# A nanobody against a DUF1795 domain-containing protein

A tryptophan presents its broad aromatic ring at one side of the binding site on this DUF1795 domain-containing protein from a candidate division Zixibacteria bacterium. The rest of the site combines strands of mixed polarity with loops and a largely nonpolar stretch of helix. All structures and binding effects described here are computed predictions, not experimental measurements.

The target, possibly one domain of the full protein: MVETNNQFVLRLPEGWEDQTAYTFMGPEVNGQRHMLNLVIDRNLSDTDLREFALDRIQPLQDALAGIETLKEEERSLPSGVAAYEWVYKWVPAPGQVIFKKNLYLIIGKQGYTFAATFTKQTFKTIGVEVDRMIESFVPGE

The starting nanobody: EVQLVESGGGLVQTGDSLRLSCAASGSMSFIEAEAWFRQAPGKQRELVARVFSSGITGYADFAKVRFTISRDTAKQTVYLQMSSLRPEDTAVYYCAVIGAVGAYWGQGTQVTVSS

Predicted complex (target, then binder):
């Protein structure tokens, strides 16, 4: 594994918000490029992990209609950080099965949402790599 | 943040056509699908149609013949063309955008079909 290095500063005028999102590109398998996406919600007013996760899960469940939750639970990462994990299967079209891993965590007043998409073939292979990537997470400063 | 604004709803008569629009503003990175849903009074919200980033479309059974979803990528707008409207199509119509990490919903536009 190699470490990411995202050290920079931009100054934002009043009324501009930092909505930086990260995409980490992985291998292509059978025409499917794999990615891990990370979104950061800054300056949370409420740091309840379960509420943070459910507020983000519910709109997806409403939009995806007919998904199958495979796992939904709180757990501790190896670092000791509490996380909320949601793993689900989605069939957007006949013969197209998509597996998703979402993980939510809060450090201080910052909320982190990790999301990755897999095929049936890659869920147990690239999915394990993504688990280890997320488990290696250490927030900057 | 993505904001979705639906328009084109209104009161029409049985047999009329309407075209609903969903205009998106803000960052639209990593869109997987866009969809229209509807919710009639006292009923659960139901999928009407969706279009995937690939261009593949899907429709609920009631919509397959009478409704068409389309996308104008340059305008960041998704349309629902509804024809041969019936009183049972009366509902609030919602647009949704499904991204890699979450989903965004519009506030809805009312469609009322009188007999």
């Amino acid at each position: 594994m190699v470490e990411t290095n995202n050290q920079f500063v931009l100054r934002l005028p009043e009324g501009w918000e930092d909505q930086t999102a990260y995409t980490f590109m992985g291998p292509e398998v059978n025409g499917q490029r794999h990615m891990l996406n990370l979104v950061i919600d800054r300056n949370l007013s409420d740091t309840d992990l379960r509420e943070f996760a459910l507020d983000r899960i519910q709109p997806l469940q409403d939009a995806l209609a007919g998904i199958e939750t495979l796992k939904e639970e709180e757990r501790s990462l190896p670092s000791g950080v509490a996380a909320y994990e949601w793993v689900y299967k989605w069939v957007p079209a006949p013969g197209q099965v998509i597996f998703k891993k979402n993980l939510y965590l809060i450090i201080g007043k910052q909320g982190y949402t990790f999301a990755a998409t897999f095929t049936k073939q890659t869920f147990k292979t690239i999915g394990v790599e993504v688990d280890r990537m997320i488990e290696s997470f250490v927030p900057g400063e | 943040e993505v904001q979705l604004v639906e328009s084109g709803g209104g009161l029409v008569q049985t047999g009329d056509s309407l075209r609903l629009s969903c205009a998106a503003s803000g960052s639209m990175s990593f869109i997987e699908a866009e969809a229209w849903f509807r919710q009639a009074p006292g009923k659960q919200r139901e999928l009407v149609a969706r279009v995937f980033s690939s261009g593949i479309t899907g429709y609920a059974d009631f919509a397959k013949v009478r409704f068409t979803i389309s996308r104008d990528t340059a305008k960041q707008t998704v349309y629902l063309q509804m024809s041969s409207l019936r009183p049972e199509d009366t509902a609030v119509y919602y647009c949704a955008v499904i991204g890699a990490v979450g989903a965004y919903w519009g506030q809805g536009t009312q469609v009322t079909v009188s007999s």

Numbering is sequential along each chain, with no antibody scheme applied. Initially, the binder's CDR3 lies across the target's strands and helix, and framework residues F37 and W105 also meet the helix. Binder F52 rests against the tryptophan, W90, and binder E32 forms a salt bridge with target K100. Each variant is compared with its parent, the best design so far.

## CDR3 between helix and strands

The substitution A103M lengthens a binder alanine that sits against P59 and L60 of the target's helix. The modelled interface deteriorates sharply. No reliable binding arrangement emerges, perhaps because there is room here for a methyl group but not for methionine.

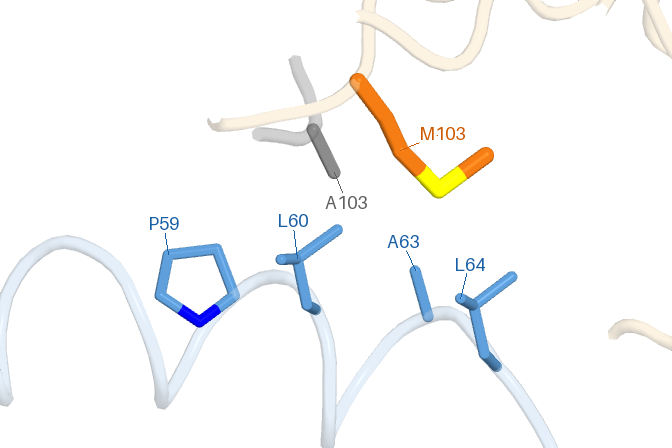
A103M near target P59, L60, A63 and L64, with the old side chain gray, the new one orange and target residues blue. The close-ups each come from a single predicted structure, whose polar contacts are dashed; the text follows the consensus of the predictions, so the two can differ.

F30I+I56T+V101A alters all three CDRs. In the parent, F30 touches target T23, I56 grazes target Q96, and V101 covers target N37, V39 and A115. Computed binding goes down steeply, and the nanobody cannot be placed with confidence. Each substitution removes nonpolar surface, but their effects cannot be separated.

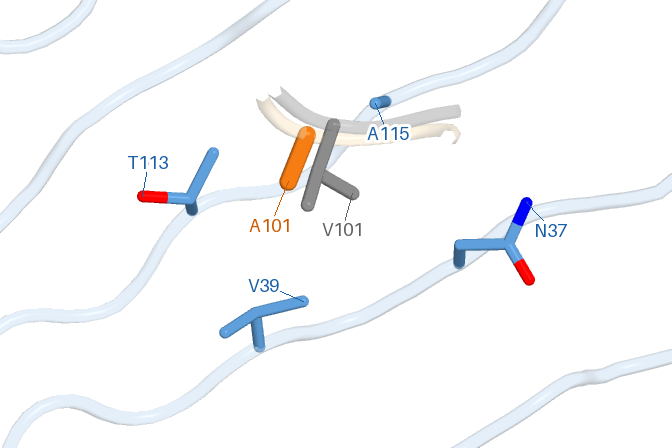
V101A with target N37, V39, T113 and A115.

A100D puts a carboxylate on a CDR3 alanine that touches target N37. The modelled interface improves greatly, and this variant becomes the parent. The aspartate hydrogen-bonds to N37, makes a backbone hydrogen bond with target N102 and contacts A115. Around it, binder F30 moves from T23 to N37 and V39, while V101 loses N37 and A115. A short hydrogen-bond acceptor probably suits the asparagine's amide better than a methyl group does.

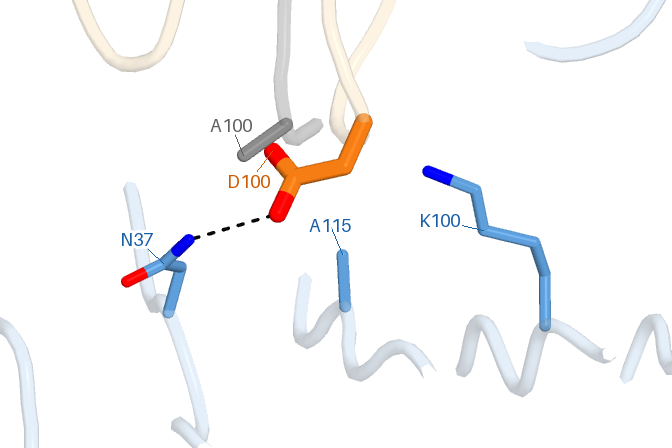
A100D with target N37, K100 and A115.

E32G+G99K+A103F replaces the glutamate paired with target K100, a glycine that brushes L60, and the alanine against P59 and L60. The result is a large drop in computed binding, with no dependable complex. Losing the salt bridge and crowding the helix are both plausible causes, though neither is isolated here.

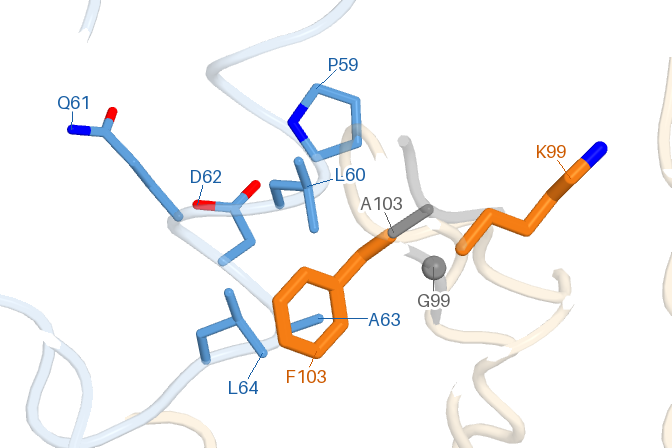
A103F and G99K near target P59 to L64, with the variant laid onto the earlier design's pose.

## The strand surface around V39

V101L enlarges the CDR3 valine, which now rests on target V39 and T113. The modelled interface deteriorates markedly. Leucine does reach further, adding N37 and A115, and binder F52 touches W90, but W105 loses its hydrogen bond to the backbone of target P59. The longer side chain may shift the nanobody away from its best fit on the helix.

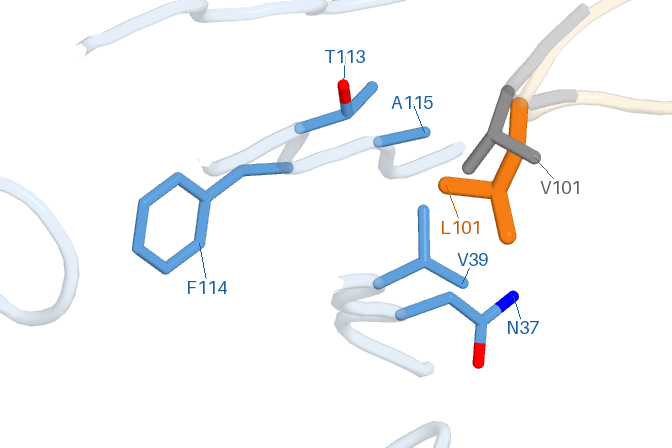
V101L with target N37, V39, T113 and A115.

In CDR1, F30H puts a polar ring in place of the phenyl ring lying over target A21, N37 and V39. Computed binding goes down. Histidine hydrogen-bonds to T23 and N37 but leaves A21 and V39. Elsewhere, binder E1 gains a backbone hydrogen bond with target Q19 and F52 meets W90, while the W105 bond to P59 is lost. The new polar contacts apparently do not repay these losses.

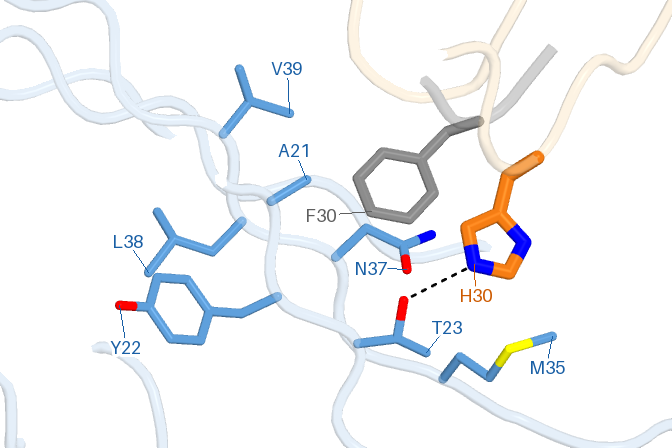
F30H with target A21, T23, N37 and V39.

S29N+F30W+A103G changes the same phenylalanine, the neighbouring serine that skims target A21 and V39, and the alanine on the helix. The modelled interface deteriorates severely, leaving the binding geometry uncertain. Tryptophan may be too large, or glycine may give up useful packing, but no single cause can be assigned.

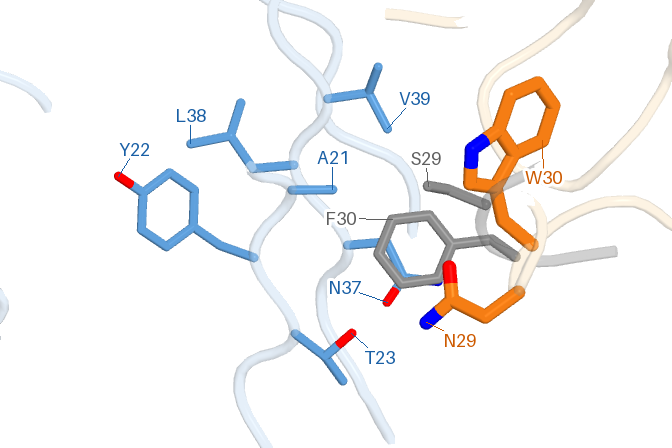
F30W and S29N near target A21, T23, N37 and V39.

## The W90 side of the site

A33F introduces a ring at a CDR1 position with no consistent target contact. Computed binding goes up, and the substitution is carried forward. The phenylalanine reaches target L64 and W90, probably covering nonpolar surface that alanine is too short to meet.

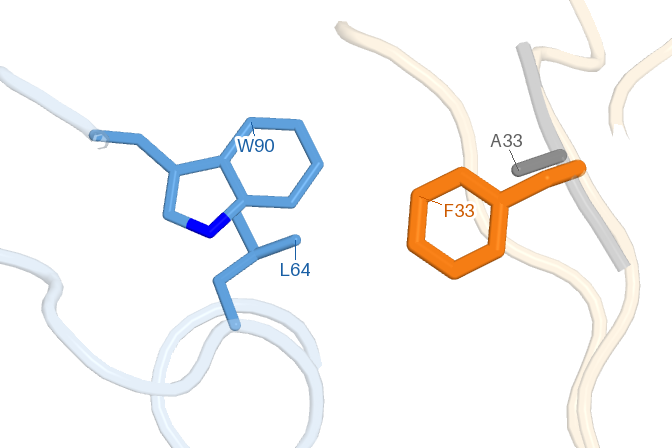
A33F with target L64 and W90.

G58V adds a branched side chain to a CDR2 glycine that also lacks a lasting contact. Computed binding is essentially unchanged, so the parent stays. Although binder R50 now touches W90, the valine itself remains clear of the target, which likely explains its lack of effect.

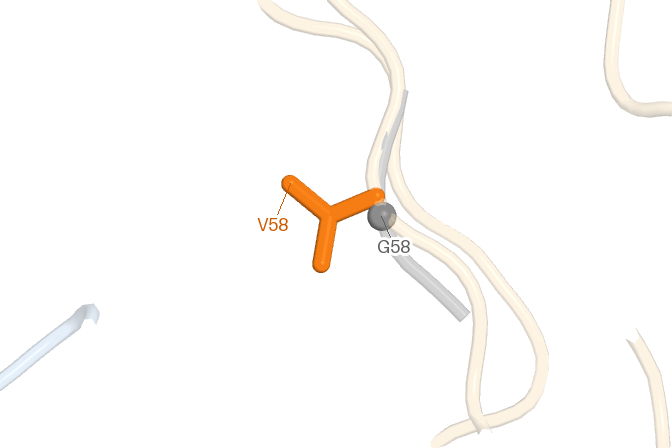
G58V, with no target residue close enough to be drawn.

## CDR3 and its CDR1 neighbour over the strands

G99N replaces the CDR3 glycine that lightly touches target L60. Computed binding goes down a long way. Asparagine makes the same marginal contact, but binder W105 loses its packing against P59. Binder D100 adds packing with N37, and E1 gains a backbone hydrogen bond with Q19 while coming near the like charge of target D41. The loop may need a backbone shape that glycine adopts more easily.

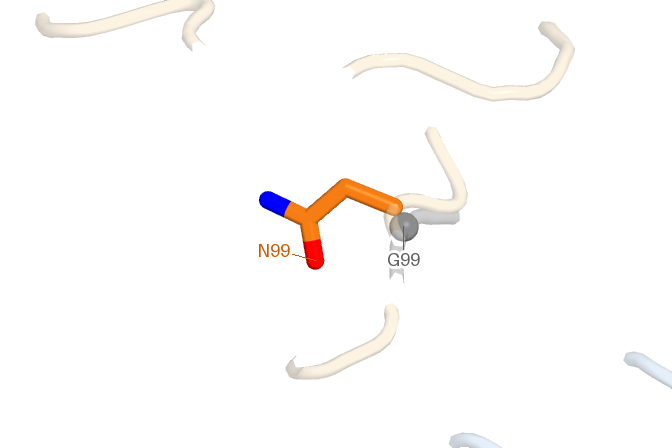
G99N, with no target residue near enough to be shown.

V101T exchanges a methyl group for a hydroxyl on the valine that meets target V39 and T113. The modelled interface holds about steady, and the parent is retained. Threonine keeps both contacts. Taken with the leucine result, this suggests that a compact, β-branched shape matters more here than being wholly nonpolar.

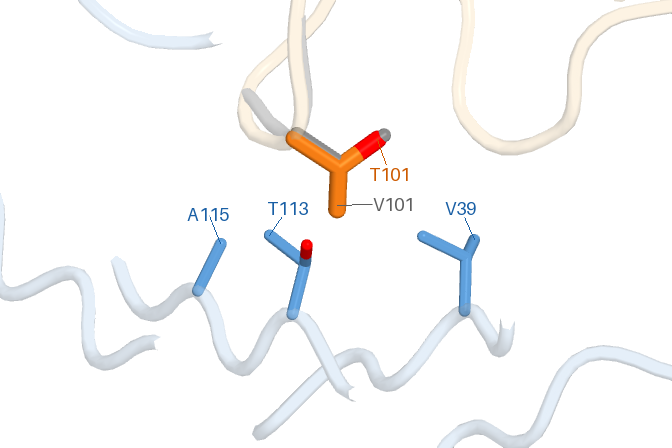
V101T with target V39, T113 and A115.

S29R+F52L+V101T combines that threonine with substitutions at S29, which skims target A21 and V39, and F52, which has no persistent contact in this parent. There is a steep fall in computed binding, and no trustworthy placement is found. Since V101T alone is neutral, suspicion falls on the other two, but the contacts do not explain the loss.

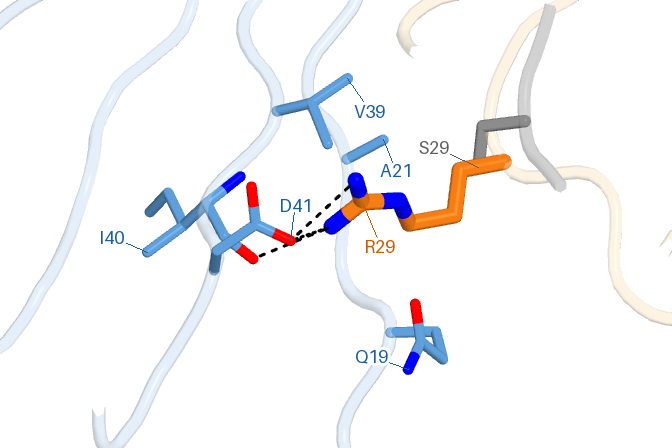
S29R near target Q19, A21, V39 and D41.

D100M replaces the binder aspartate that hydrogen-bonds to target N37 and N102 and touches A115. The modelled interface deteriorates drastically, with no well-defined complex. Methionine cannot reproduce the carboxylate's bond to N37. Because the much smaller alanine still allows a complex, bulk probably adds to the penalty.

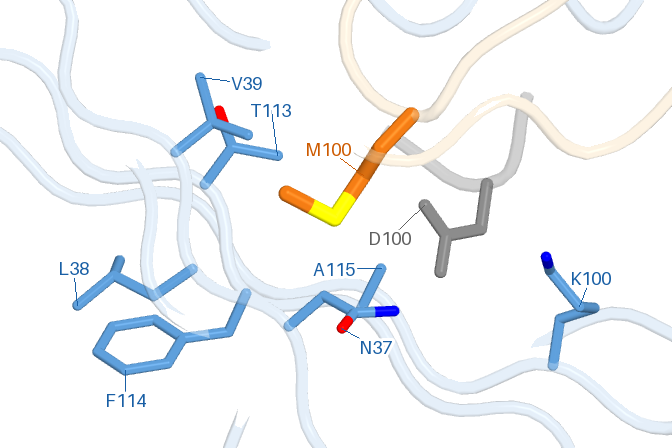
D100M with target N37, V39, K100 and A115.

S29L+I98V+G102Y alters the serine near target A21 and V39, an isoleucine against A63, and a glycine only just in reach of R56 and L60. The modelled interface improves, making this the new parent. Y102 lies against target V39 and R56 and hydrogen-bonds to D41. L29 remains peripheral, V98 keeps A63, and F52 regains W90. Tyrosine's ring and hydroxyl suit this mixed patch and offer the likeliest explanation, although no variant tests it alone.

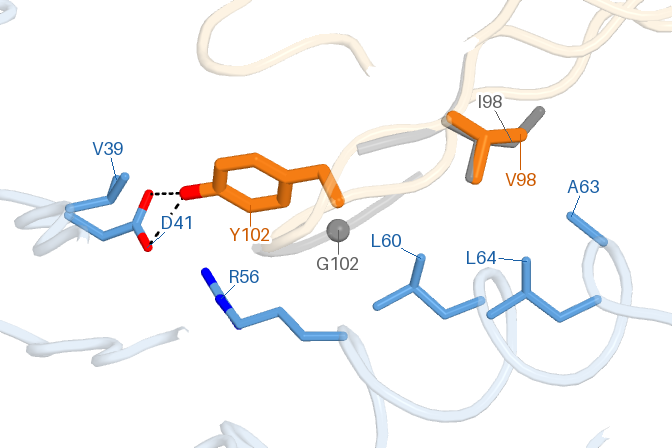
G102Y and I98V with target V39, D41, R56, L60 and A63.

## Aromatic contacts from CDR2 and CDR1

F52W enlarges the CDR2 ring resting against target W90. Computed binding hardly moves, and the parent keeps its phenylalanine. Tryptophan touches P92 as well as W90, and binder R50 also meets W90. This edge of the site seems to accept a larger ring without rewarding it.

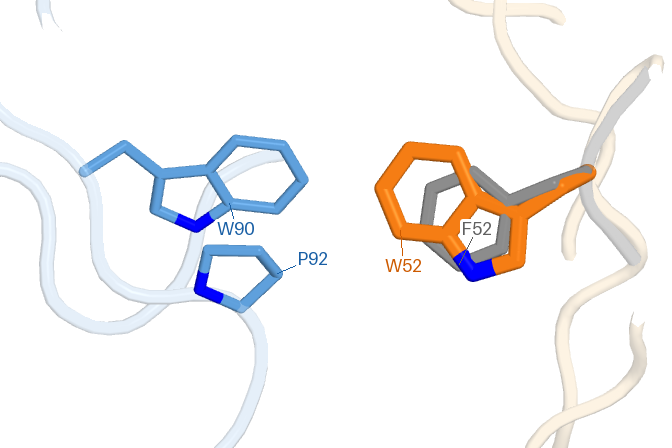
F52W with target W90 and P92.

M28I+F30G+E34M removes the CDR1 ring covering target A21, N37 and V39 and changes two nearby residues that make no regular target contact. The modelled interface deteriorates substantially. None of the three new residues holds a contact with the target, so the lost ring is the most visible difference.

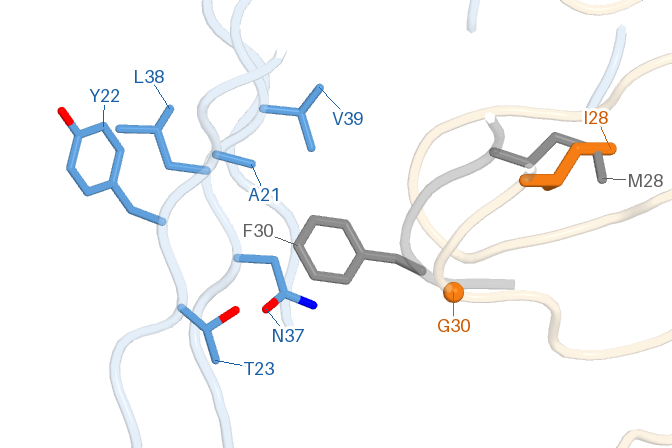
F30G and M28I near target A21, T23, N37 and V39.

F30G alone takes away the same side chain from A21, N37 and V39. Computed binding goes down, though by less than in the triple variant. Glycine makes no lasting contact, which supports a packing role for the ring. The additional loss with M28I and E34M is not explained by target contacts and may reflect the shape of CDR1.

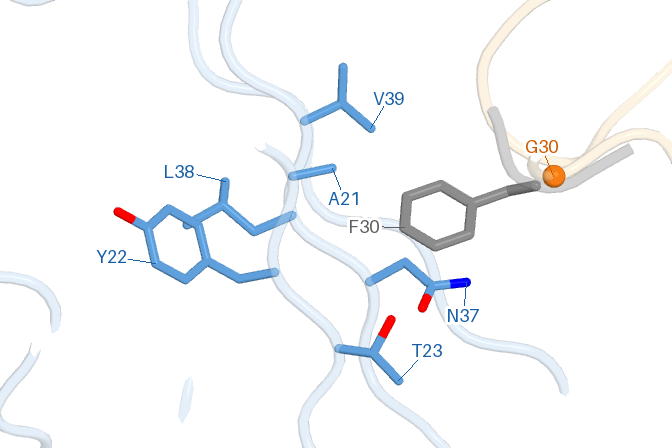
F30G with target A21, T23, N37 and V39.

## The assembled interface

The best design is S29L+A33F+I98V+A100D+G102Y. Its interface is predicted with confidence, and its computed binding is far above that of the starting nanobody.

Its sequence: EVQLVESGGGLVQTGDSLRLSCAASGSMLFIEFEAWFRQAPGKQRELVARVFSSGITGYADFAKVRFTISRDTAKQTVYLQMSSLRPEDTAVYYCAVVGDVYAYWGQGTQVTVSS

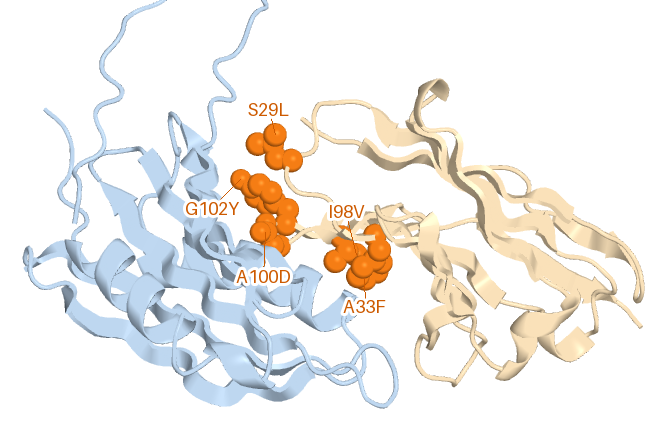
The whole final complex, with the target pale blue, the binder pale orange and side chains that differ from the start as orange spheres.

On the target's strands, the predictions favor a short hydrogen-bond acceptor, binder D100, facing N37. Beside it, they favor a phenyl ring at position 30 over A21, N37 and V39, and valine or threonine at 101 against V39 and T113. Tyrosine at 102 appears well matched to target V39, R56 and D41, with the caveat that it arrives alongside other substitutions.

Toward target W90, the predictions favor phenylalanine at binder position 33, which also reaches L64, and accept phenylalanine or tryptophan at 52. Along the helix, the favored design keeps a small A103 against P59 and L60, with F37, V98 and W105 around A63. It also retains the W105 hydrogen bond to the P59 backbone, the E32 salt bridge to target K100 and an R50 hydrogen bond to the P92 backbone, although none is tested alone.

The predictions disfavor methionine at binder positions 100 and 103, leucine at 101, asparagine in place of G99, and histidine or glycine at 30. They reward added bulk where it reaches uncovered nonpolar surface, as at position 33, and tend to penalize it where CDR3 already fits closely.